# Reshaping a minibinder for a bacterial ribosomal subunit interface protein

A glutamate stands out from one helix of the bacterial ribosomal subunit interface protein, a negative charge among alanine, valine and leucine side chains. That helix and the neighboring strand form the site for a 94-residue minibinder.

Target sequence: MSPVQITIKDVPASHVLEARILKKSAKLKHFFRHIIHCRIVVSLAQKHKQQGQLYSIHIDTAVPGKRFVITRKTSEDVYVAMRDAFKALERKLEEHTRKCQGRVKAHLGVLQNSL

Starting binder: QLDRYFVLILIMFKNGGGGLYYLSLKAEYNKKTNRAKFFLEAINIDKPDKILLRIDLEDVKVDEDIEKVVEKYLKKYEKLVEKYAKALKEADDD

A model of the two together, with the target as the first chain:
């Protein structure tokens, strides 16, 4: 029961990179407690030098009733690619949370009017 | 050069010095030798060069898809990881 799996492929070893992924993953799990699973892949997106080395981030996250997949977040700076990927996912998760909260608020509003 | 596969075991605890530590089960796969080394690691997220705990587990020859091997061994060690996580949490609470 660890809902978060991380894979780093074709990227040089870096304790800083690993620590950053762990920190972002932990924050994600802390704020979105209903995550069923989360799979993160960090890889080298481009092996031929047209714009230098491009890192790619893929995140597949499931919550009850919905699945979010973030792909094609690339950058020459792996930390930028990572930031962009997690921000995109957080935005989608926040949007989903608000829709669920909106349904609860609508039900509460009906009850208040009846009282 | 080494591909790294790991599962985040979300344990936020403080050492006596007040640092935050995360426990993970890791596999380092060497594509040249076709071997995977499994180990348990607790690191200080703010000072990643300071490893709090490292427990070497199995070093195995990969004779099928690496992703299948990693999943098999992550599942094999799941209860051991939970035992260490519980023990570390209890030590930190006291």
């Amino acid at each position: 029961m660890s809902p978060v799996q991380i894979t780093i492929k074709d990227v040089p070893a870096s304790h800083v990179l690993e620590a950053r992924i762990l920190k972002k993953s932990a924050k994600l799990k802390h704020f979105f407690r209903h995550i069923i699973h989360c799979r993160i892949v960090v890889s080298l997106a481009q092996k031929h030098k047209q714009q230098g080395q491009l890192y790619s981030i893929h995140i597949d996250t499931a919550v009850p009733g919905k699945r979010f997949v973030i792909t094609r977040k690339t950058s020459e700076d792996v930390y930028v690619a990572m930031r962009d990927a997690f921000k995109a996912l957080e935005r989608k998760l926040e949007e989903h949370t608000r829709k669920c909260q909106g349904r609860v608020k609508a039900h509460l509003g009906v009850l208040q009017n009846s009282l | 050069q080494l591909d790294r596969y790991f599962v985040l075991i979300l344990i936020m605890f403080k050492n006596g010095g007040g640092g935050l530590y995360y426990l993970s089960l890791k596999a380092e796969y060497n594509k040249k030798t076709n071997r995977a080394k499994f180990f348990l690691e607790a690191i200080n997220i703010d000072k990643p060069d300071k490893i709090l705990l490292r427990i070497d587990l199995e070093d195995v020859k990969v004779d099928e898809d690496i992703e299948k091997v990693v999943e098999k061994y992550l599942k094999k060690y799941e209860k051991l990881v939970e035992k260490y996580a519980k023990a570390l949490k209890e030590a930190d609470d006291d």

All structures and binding changes here come from a computer model's assessment of predicted interfaces, not from measurement.

The binder's first strand initially pairs with target V4, I6 and I8, while its sheet and a loop cover the helix bearing that glutamate, target E18. Each mutant is compared with the parent, the best design so far, and succeeds it only if predicted to bind better. Replacements always refer to the binder and come in groups, so explanations are inferences.

## 1. F6R+K26R+L74R

The binder is modified through F6R+K26R+L74R, and its predicted affinity falls. On the first strand, F6 pairs with target I6 and nestles against target I6, I8 and L22, whereas arginine only grazes the site. R26 keeps the salt bridge to target E18, and helix residue R74 brushes target Q5. Disruption around position 6 may account for the loss.

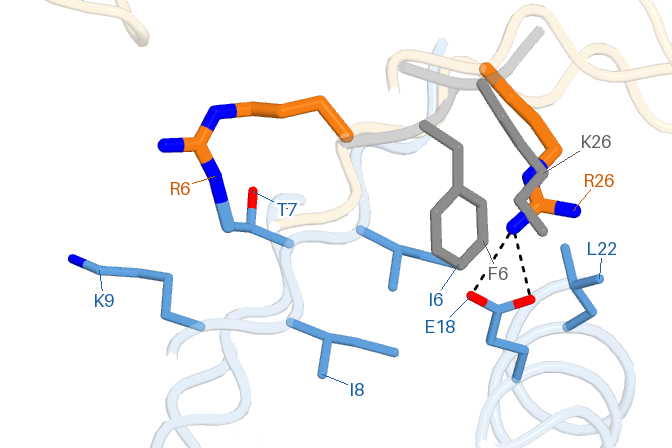
F6R and K26R near target I6, I8, E18 and L22, with old side chains gray, new ones orange and target residues blue. Throughout, dashed lines are the polar contacts of just the one model drawn; some don't hold up in repeat predictions, and the text doesn't count them.

## 2. Y5H+Y22Q+D49H

Adding Y5H+Y22Q+D49H should make binding far weaker. In the parent, Y5 rests on target T7, second-strand Y22 covers target L22 and A26, and loop residue D49 skims target H15. The mutant cannot be placed reliably, so its contacts offer no explanation, although glutamine is generally a poorer cover for nonpolar surface than tyrosine.

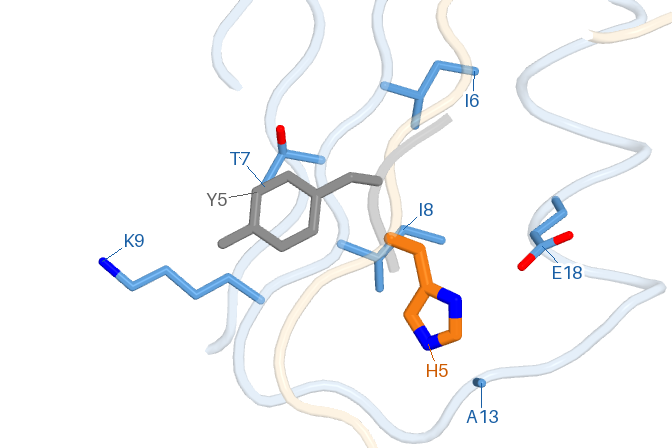
Y5H beside target I6, T7, I8 and K9.

## 3. D3S+I43N+E78D

Predicted binding with D3S+I43N+E78D holds about level. The binder settles differently, and contacts with target K9, A19 and M1 fade at the respective positions. Removing D3's charge from beside target D10 may compensate, as may new links from binder E41 to target H15 and binder D46 to target K23.

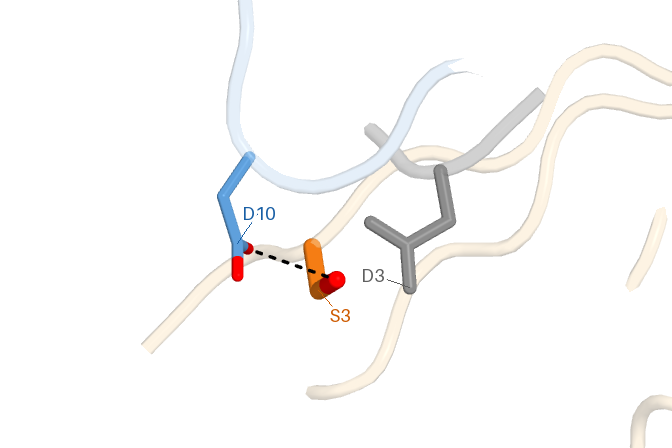
D3S near target D10, with the parent overlaid on the new pose.

## 4. Q1E+R4S+K26R

Modified through Q1E+R4S+K26R, the binder loses predicted affinity. R4 pairs with target I8, touches target A13 and forms a salt bridge with target E18; serine keeps none of this. E1 loses a faint contact, while R26 retains its bridge. The loosened start of the strand is a plausible cause.

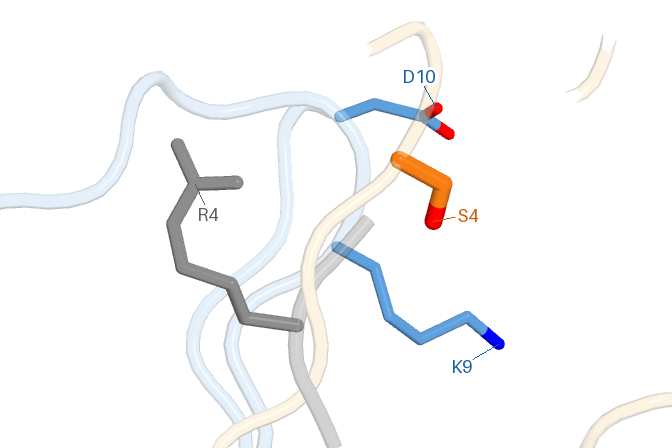
R4S near target K9 and D10, with the parent overlaid on the new pose.

## 5. V7S+L8M+L10I

Adding V7S+L8M+L10I should leave binding about the same. These strand positions give up firm contacts with target S2, V4, L22, S25 and A26 for glancing ones. Binder E41 and I43 engage target H15, but the contacts do not fully explain why so much loss is tolerated.

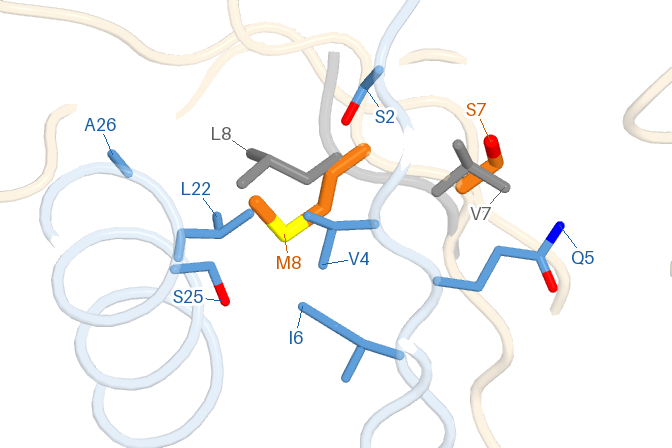
L8M and V7S near target S2, V4, I6 and L22.

## 6. R4E+L8K+E67Q

Predicted binding with R4E+L8K+E67Q worsens. E4 meets target K9 but forfeits the bridge to target E18. Lysine, probably ill suited to L8's nonpolar berth between target V4 and L22, makes only slight contact, as does Q67 on the helix. The strand realigns, pairing binder Y5 with target I8.

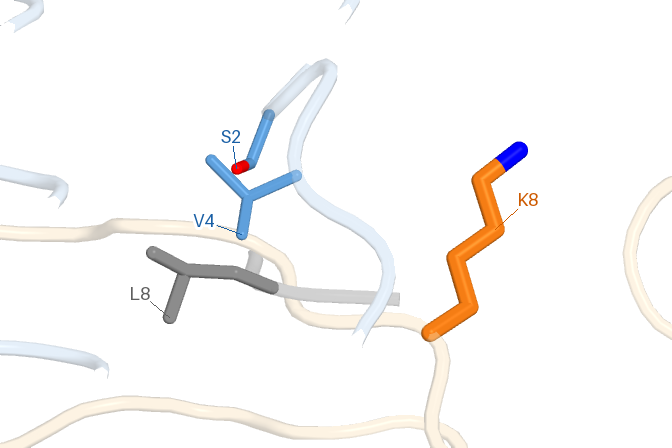
L8K near target S2 and V4, with the parent overlaid on the new pose.

## 7. Y5K+L10E+E67A

The replacements Y5K+L10E+E67A modify the binder, and its predicted affinity falls sharply. No trustworthy arrangement emerges. Lysine could repel target K9, and glutamate puts a charge where L10 meets nonpolar target A26, but neither idea can be checked against contacts. The parent's E67 only skims target K9 and R39.

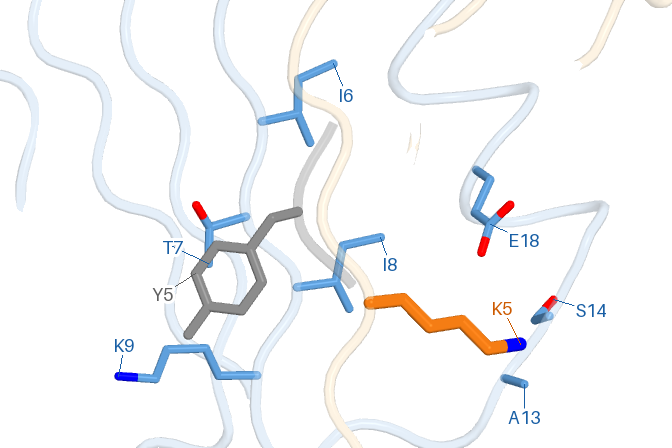
Y5K near target T7, I8 and K9, with the mutant overlaid on the parent's pose.

## 8. F6Y+E67D+E78A

Adding F6Y+E67D+E78A should make binding weaker. The binder moves, and Y6 lies against target I8 and A13 without F6's backbone pairing. Neither D67 nor A78 keeps hold of the target, and binder K31 loses its salt bridge to target D10. These losses seem to outweigh binder L10's new contacts with target V4 and L22.

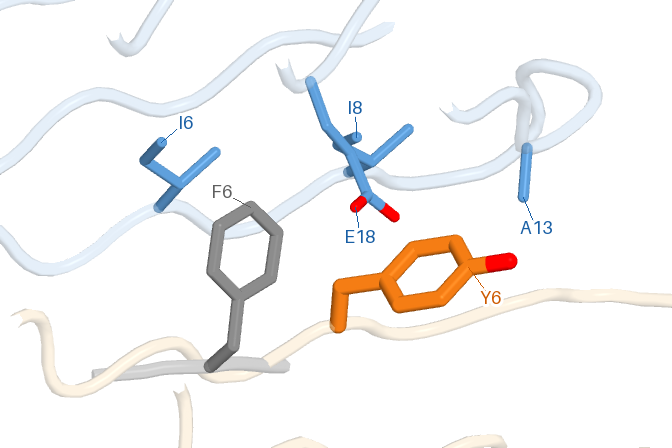
F6Y near target I6, I8 and A13, with the parent overlaid on the new pose.

## 9. D3L+E67N+E78K

Computed binding with D3L+E67N+E78K worsens. None of the new residues engages the target consistently, so D3's hydrogen bond to target D10 and E78's to target M1 disappear. The strand slips as in mutant 6, here bringing binder R4 near target K9, a likely repulsion.

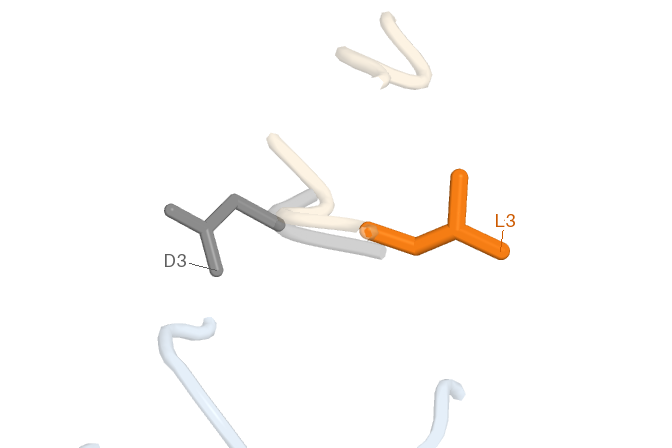
D3L, with the parent overlaid on the new pose and no target residue near enough to draw.

## 10. F6N+G19S+E82K

With the binder modified through F6N+G19S+E82K, predicted affinity holds roughly steady. Asparagine loses the ring's contacts with target I8 and L22 but preserves pairing with target I6. S19 and K82 have no lasting contact, while binder E41 and D46 engage target H15 and K23. Set beside mutants 1 and 8, this suggests that backbone pairing matters more at position 6 than an aromatic ring.

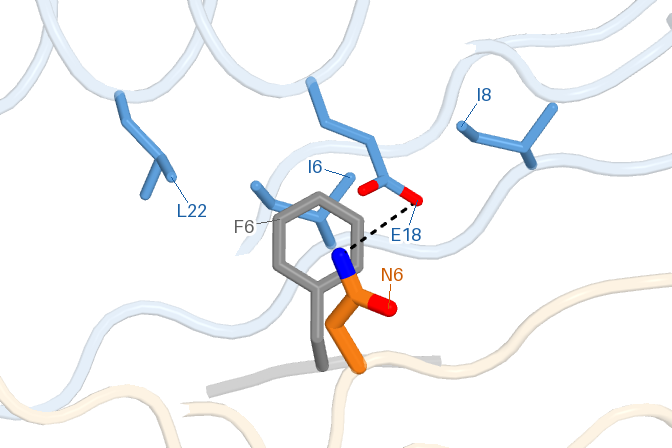
F6N among target I6, I8, E18 and L22.

## 11. I9Q+K26M+P48H

Adding I9Q+K26M+P48H should weaken binding. Methionine cannot supply K26's salt bridge to target E18. In the loop, P48 fits against target H15, V16 and A19, whereas histidine retains only A19. Q9, like the isoleucine before it, is marginal, so the weakened grip on the target helix is the likelier cause.

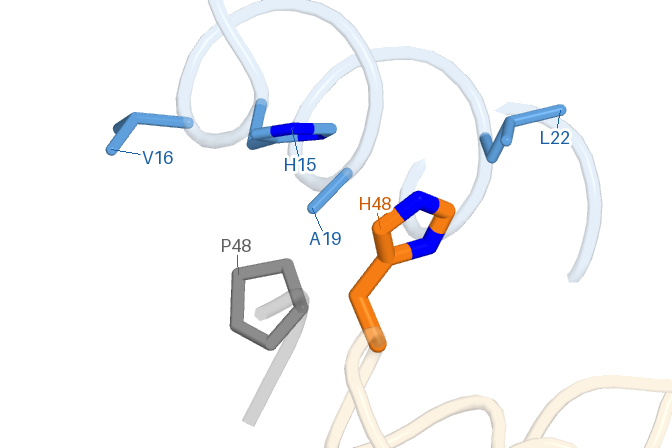
P48H beside target H15, V16, A19 and L22.

## 12. Y5E+L10P+E67D

Predicted binding with Y5E+L10P+E67D improves, and this mutant becomes the parent. The strand slides by two residues: binder R4 now pairs with target D10, and F6 with target I8. Position 5 leaves target T7 for K9, whose charge complements glutamate. P10 leaves target A26 to sit against V4 and L22, and its backbone hydrogen-bonds to target S2. Proline lacks a backbone NH, which may favor this alignment. D67 makes no consistent contact here.

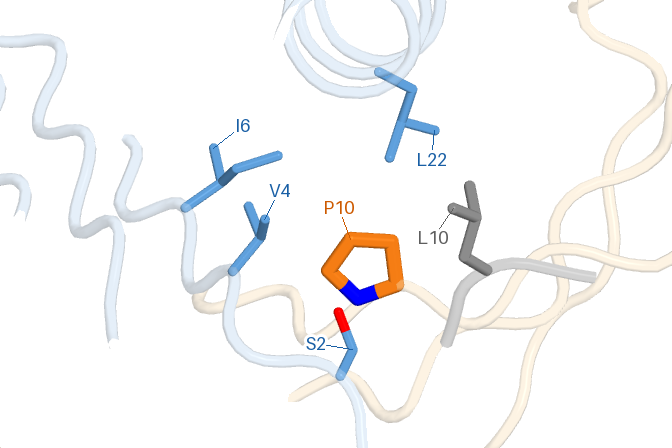
L10P near target S2, V4, I6 and L22, with the previous parent overlaid on the new pose.

## 13. R4M+F6R+E28V

The binder is modified through R4M+F6R+E28V, and its predicted affinity rises, so all three are carried forward. M4 and R6 preserve pairing with target D10 and I8, and V28 stays clear of the target. Binder Y22 and I43 gain contact with target A26 and A19, though no single cause is evident.

F6R also appears in mutant 1, but the shifted position now lies by target A13, away from the greasy I6 and L22, which may suit arginine better.

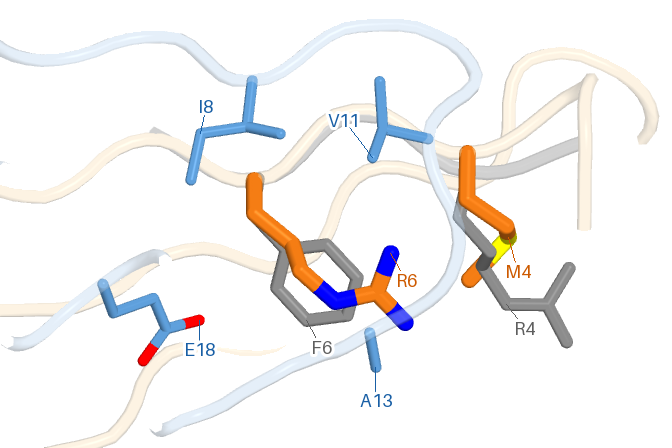
F6R and R4M near target I8, V11, A13 and E18.

## 14. L2K+D3G+Y84E

Adding L2K+D3G+Y84E should make binding tighter, and this mutant takes over as parent. Glycine removes a negative charge beside target D10 and hydrogen-bonds to it through the backbone. Its flexibility may also help binder Q1 pair with that residue. K2 only brushes target D10, and E84 has no lasting contact.

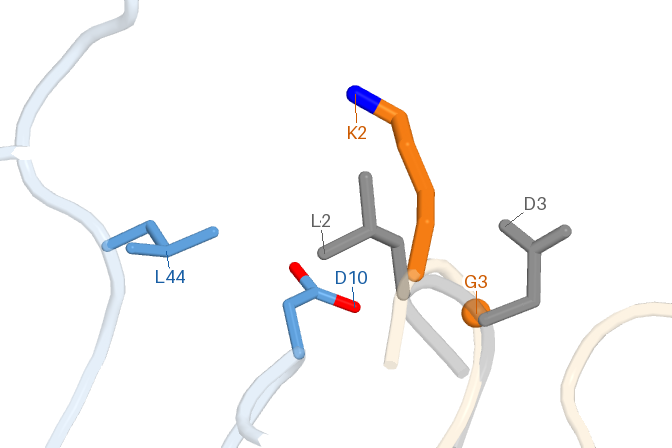
L2K and D3G near target D10 and L44.

## 15. E5R+V7S+I43L

Predicted binding with E5R+V7S+I43L worsens greatly. Arginine abandons E5's contact with target K9, consistent with charge repulsion. Serine loses V7's contact with target Q5, and third-strand L43 trades target A19 and L22 for H15. The parent's hydrogen bonds from Q1 to target D10 and from D67 to target Q5 also vanish.

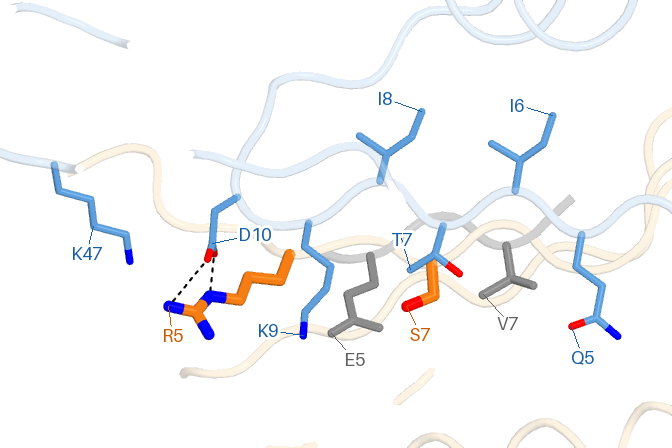
E5R and V7S along the target strand, including Q5, T7 and K9.

## 16. E5Q+P10F+K26H

Modifying the binder through E5Q+P10F+K26H lowers its predicted affinity steeply. Q5 still reaches target K9, but without a complementary charge, and H26 loses the bridge to target E18, though binder R6 gains one. F10 pairs with target V4 and spreads over I6, L22 and S25 too. Its bulk may displace its neighbors, since binder I43 loses target L22 and P48 loses target V16.

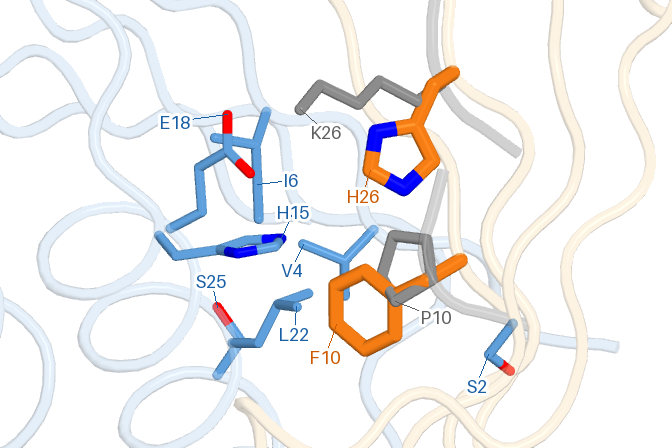
P10F and K26H near target V4, I6, E18 and L22.

## 17. K26Q+P48R+D67A

Adding K26Q+P48R+D67A should make binding weaker. Glutamine gives up the bridge to target E18, and arginine loses P48's fit against target H15, V16 and A19. Alanine removes the hydrogen bond to target Q5 and the salt bridge to target R39 that D67 makes in this parent. Binder R6 again reaches target E18, apparently without making up the difference.

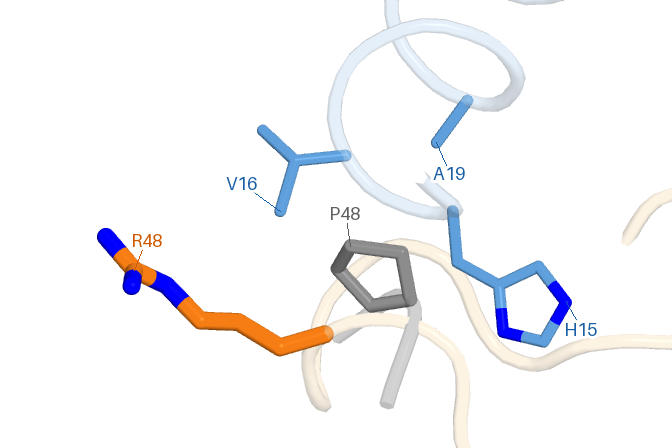
P48R beside target H15, V16 and A19.

## What this target wants

The best design is mutant 14, which accumulates the replacements of mutants 12, 13 and 14. It is predicted to bind far better than the start, with a confidently modelled interface.

Final binder: QKGMERVLIPIMFKNGGGGLYYLSLKAVYNKKTNRAKFFLEAINIDKPDKILLRIDLEDVKVDEDIDKVVEKYLKKYEKLVEKEAKALKEADDD

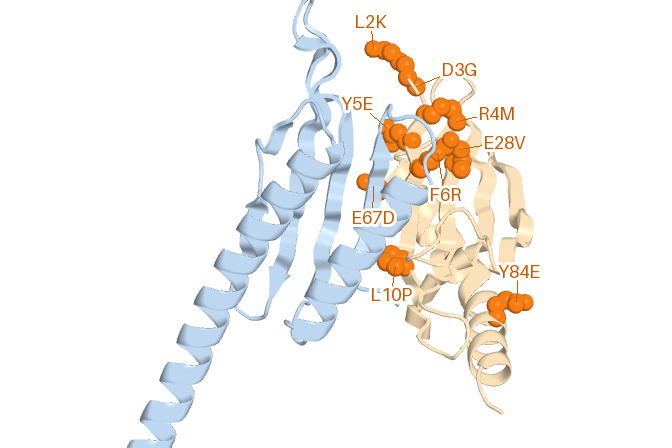
The final complex, with the target pale blue, the binder pale orange and side chains that differ from the start as orange spheres.

The predictions favor a binder that extends the target's sheet, with backbone pairing from positions 4, 6 and 8 to target D10, I8 and I6. Glycine at 3 and a compact proline at 10 suit the ends of this strand.

Against the target helix, they favor largely nonpolar side chains: Y22, I43, I45 and P48 cover target V16, A19, L22 and A26. Complementary charges border this patch, with binder E5 by target K9, K26 by target E18, D46 by target K23 and D67 by target R39.

Although no replacement is tested alone, the predictions argue against a basic residue at 5, an acid beside target D10, charge or an aromatic ring at 10, a larger polar residue at 48, and loss of the lysine at 26. They also favor checking strand alignment before choosing a side chain, because a shift changes what each position faces.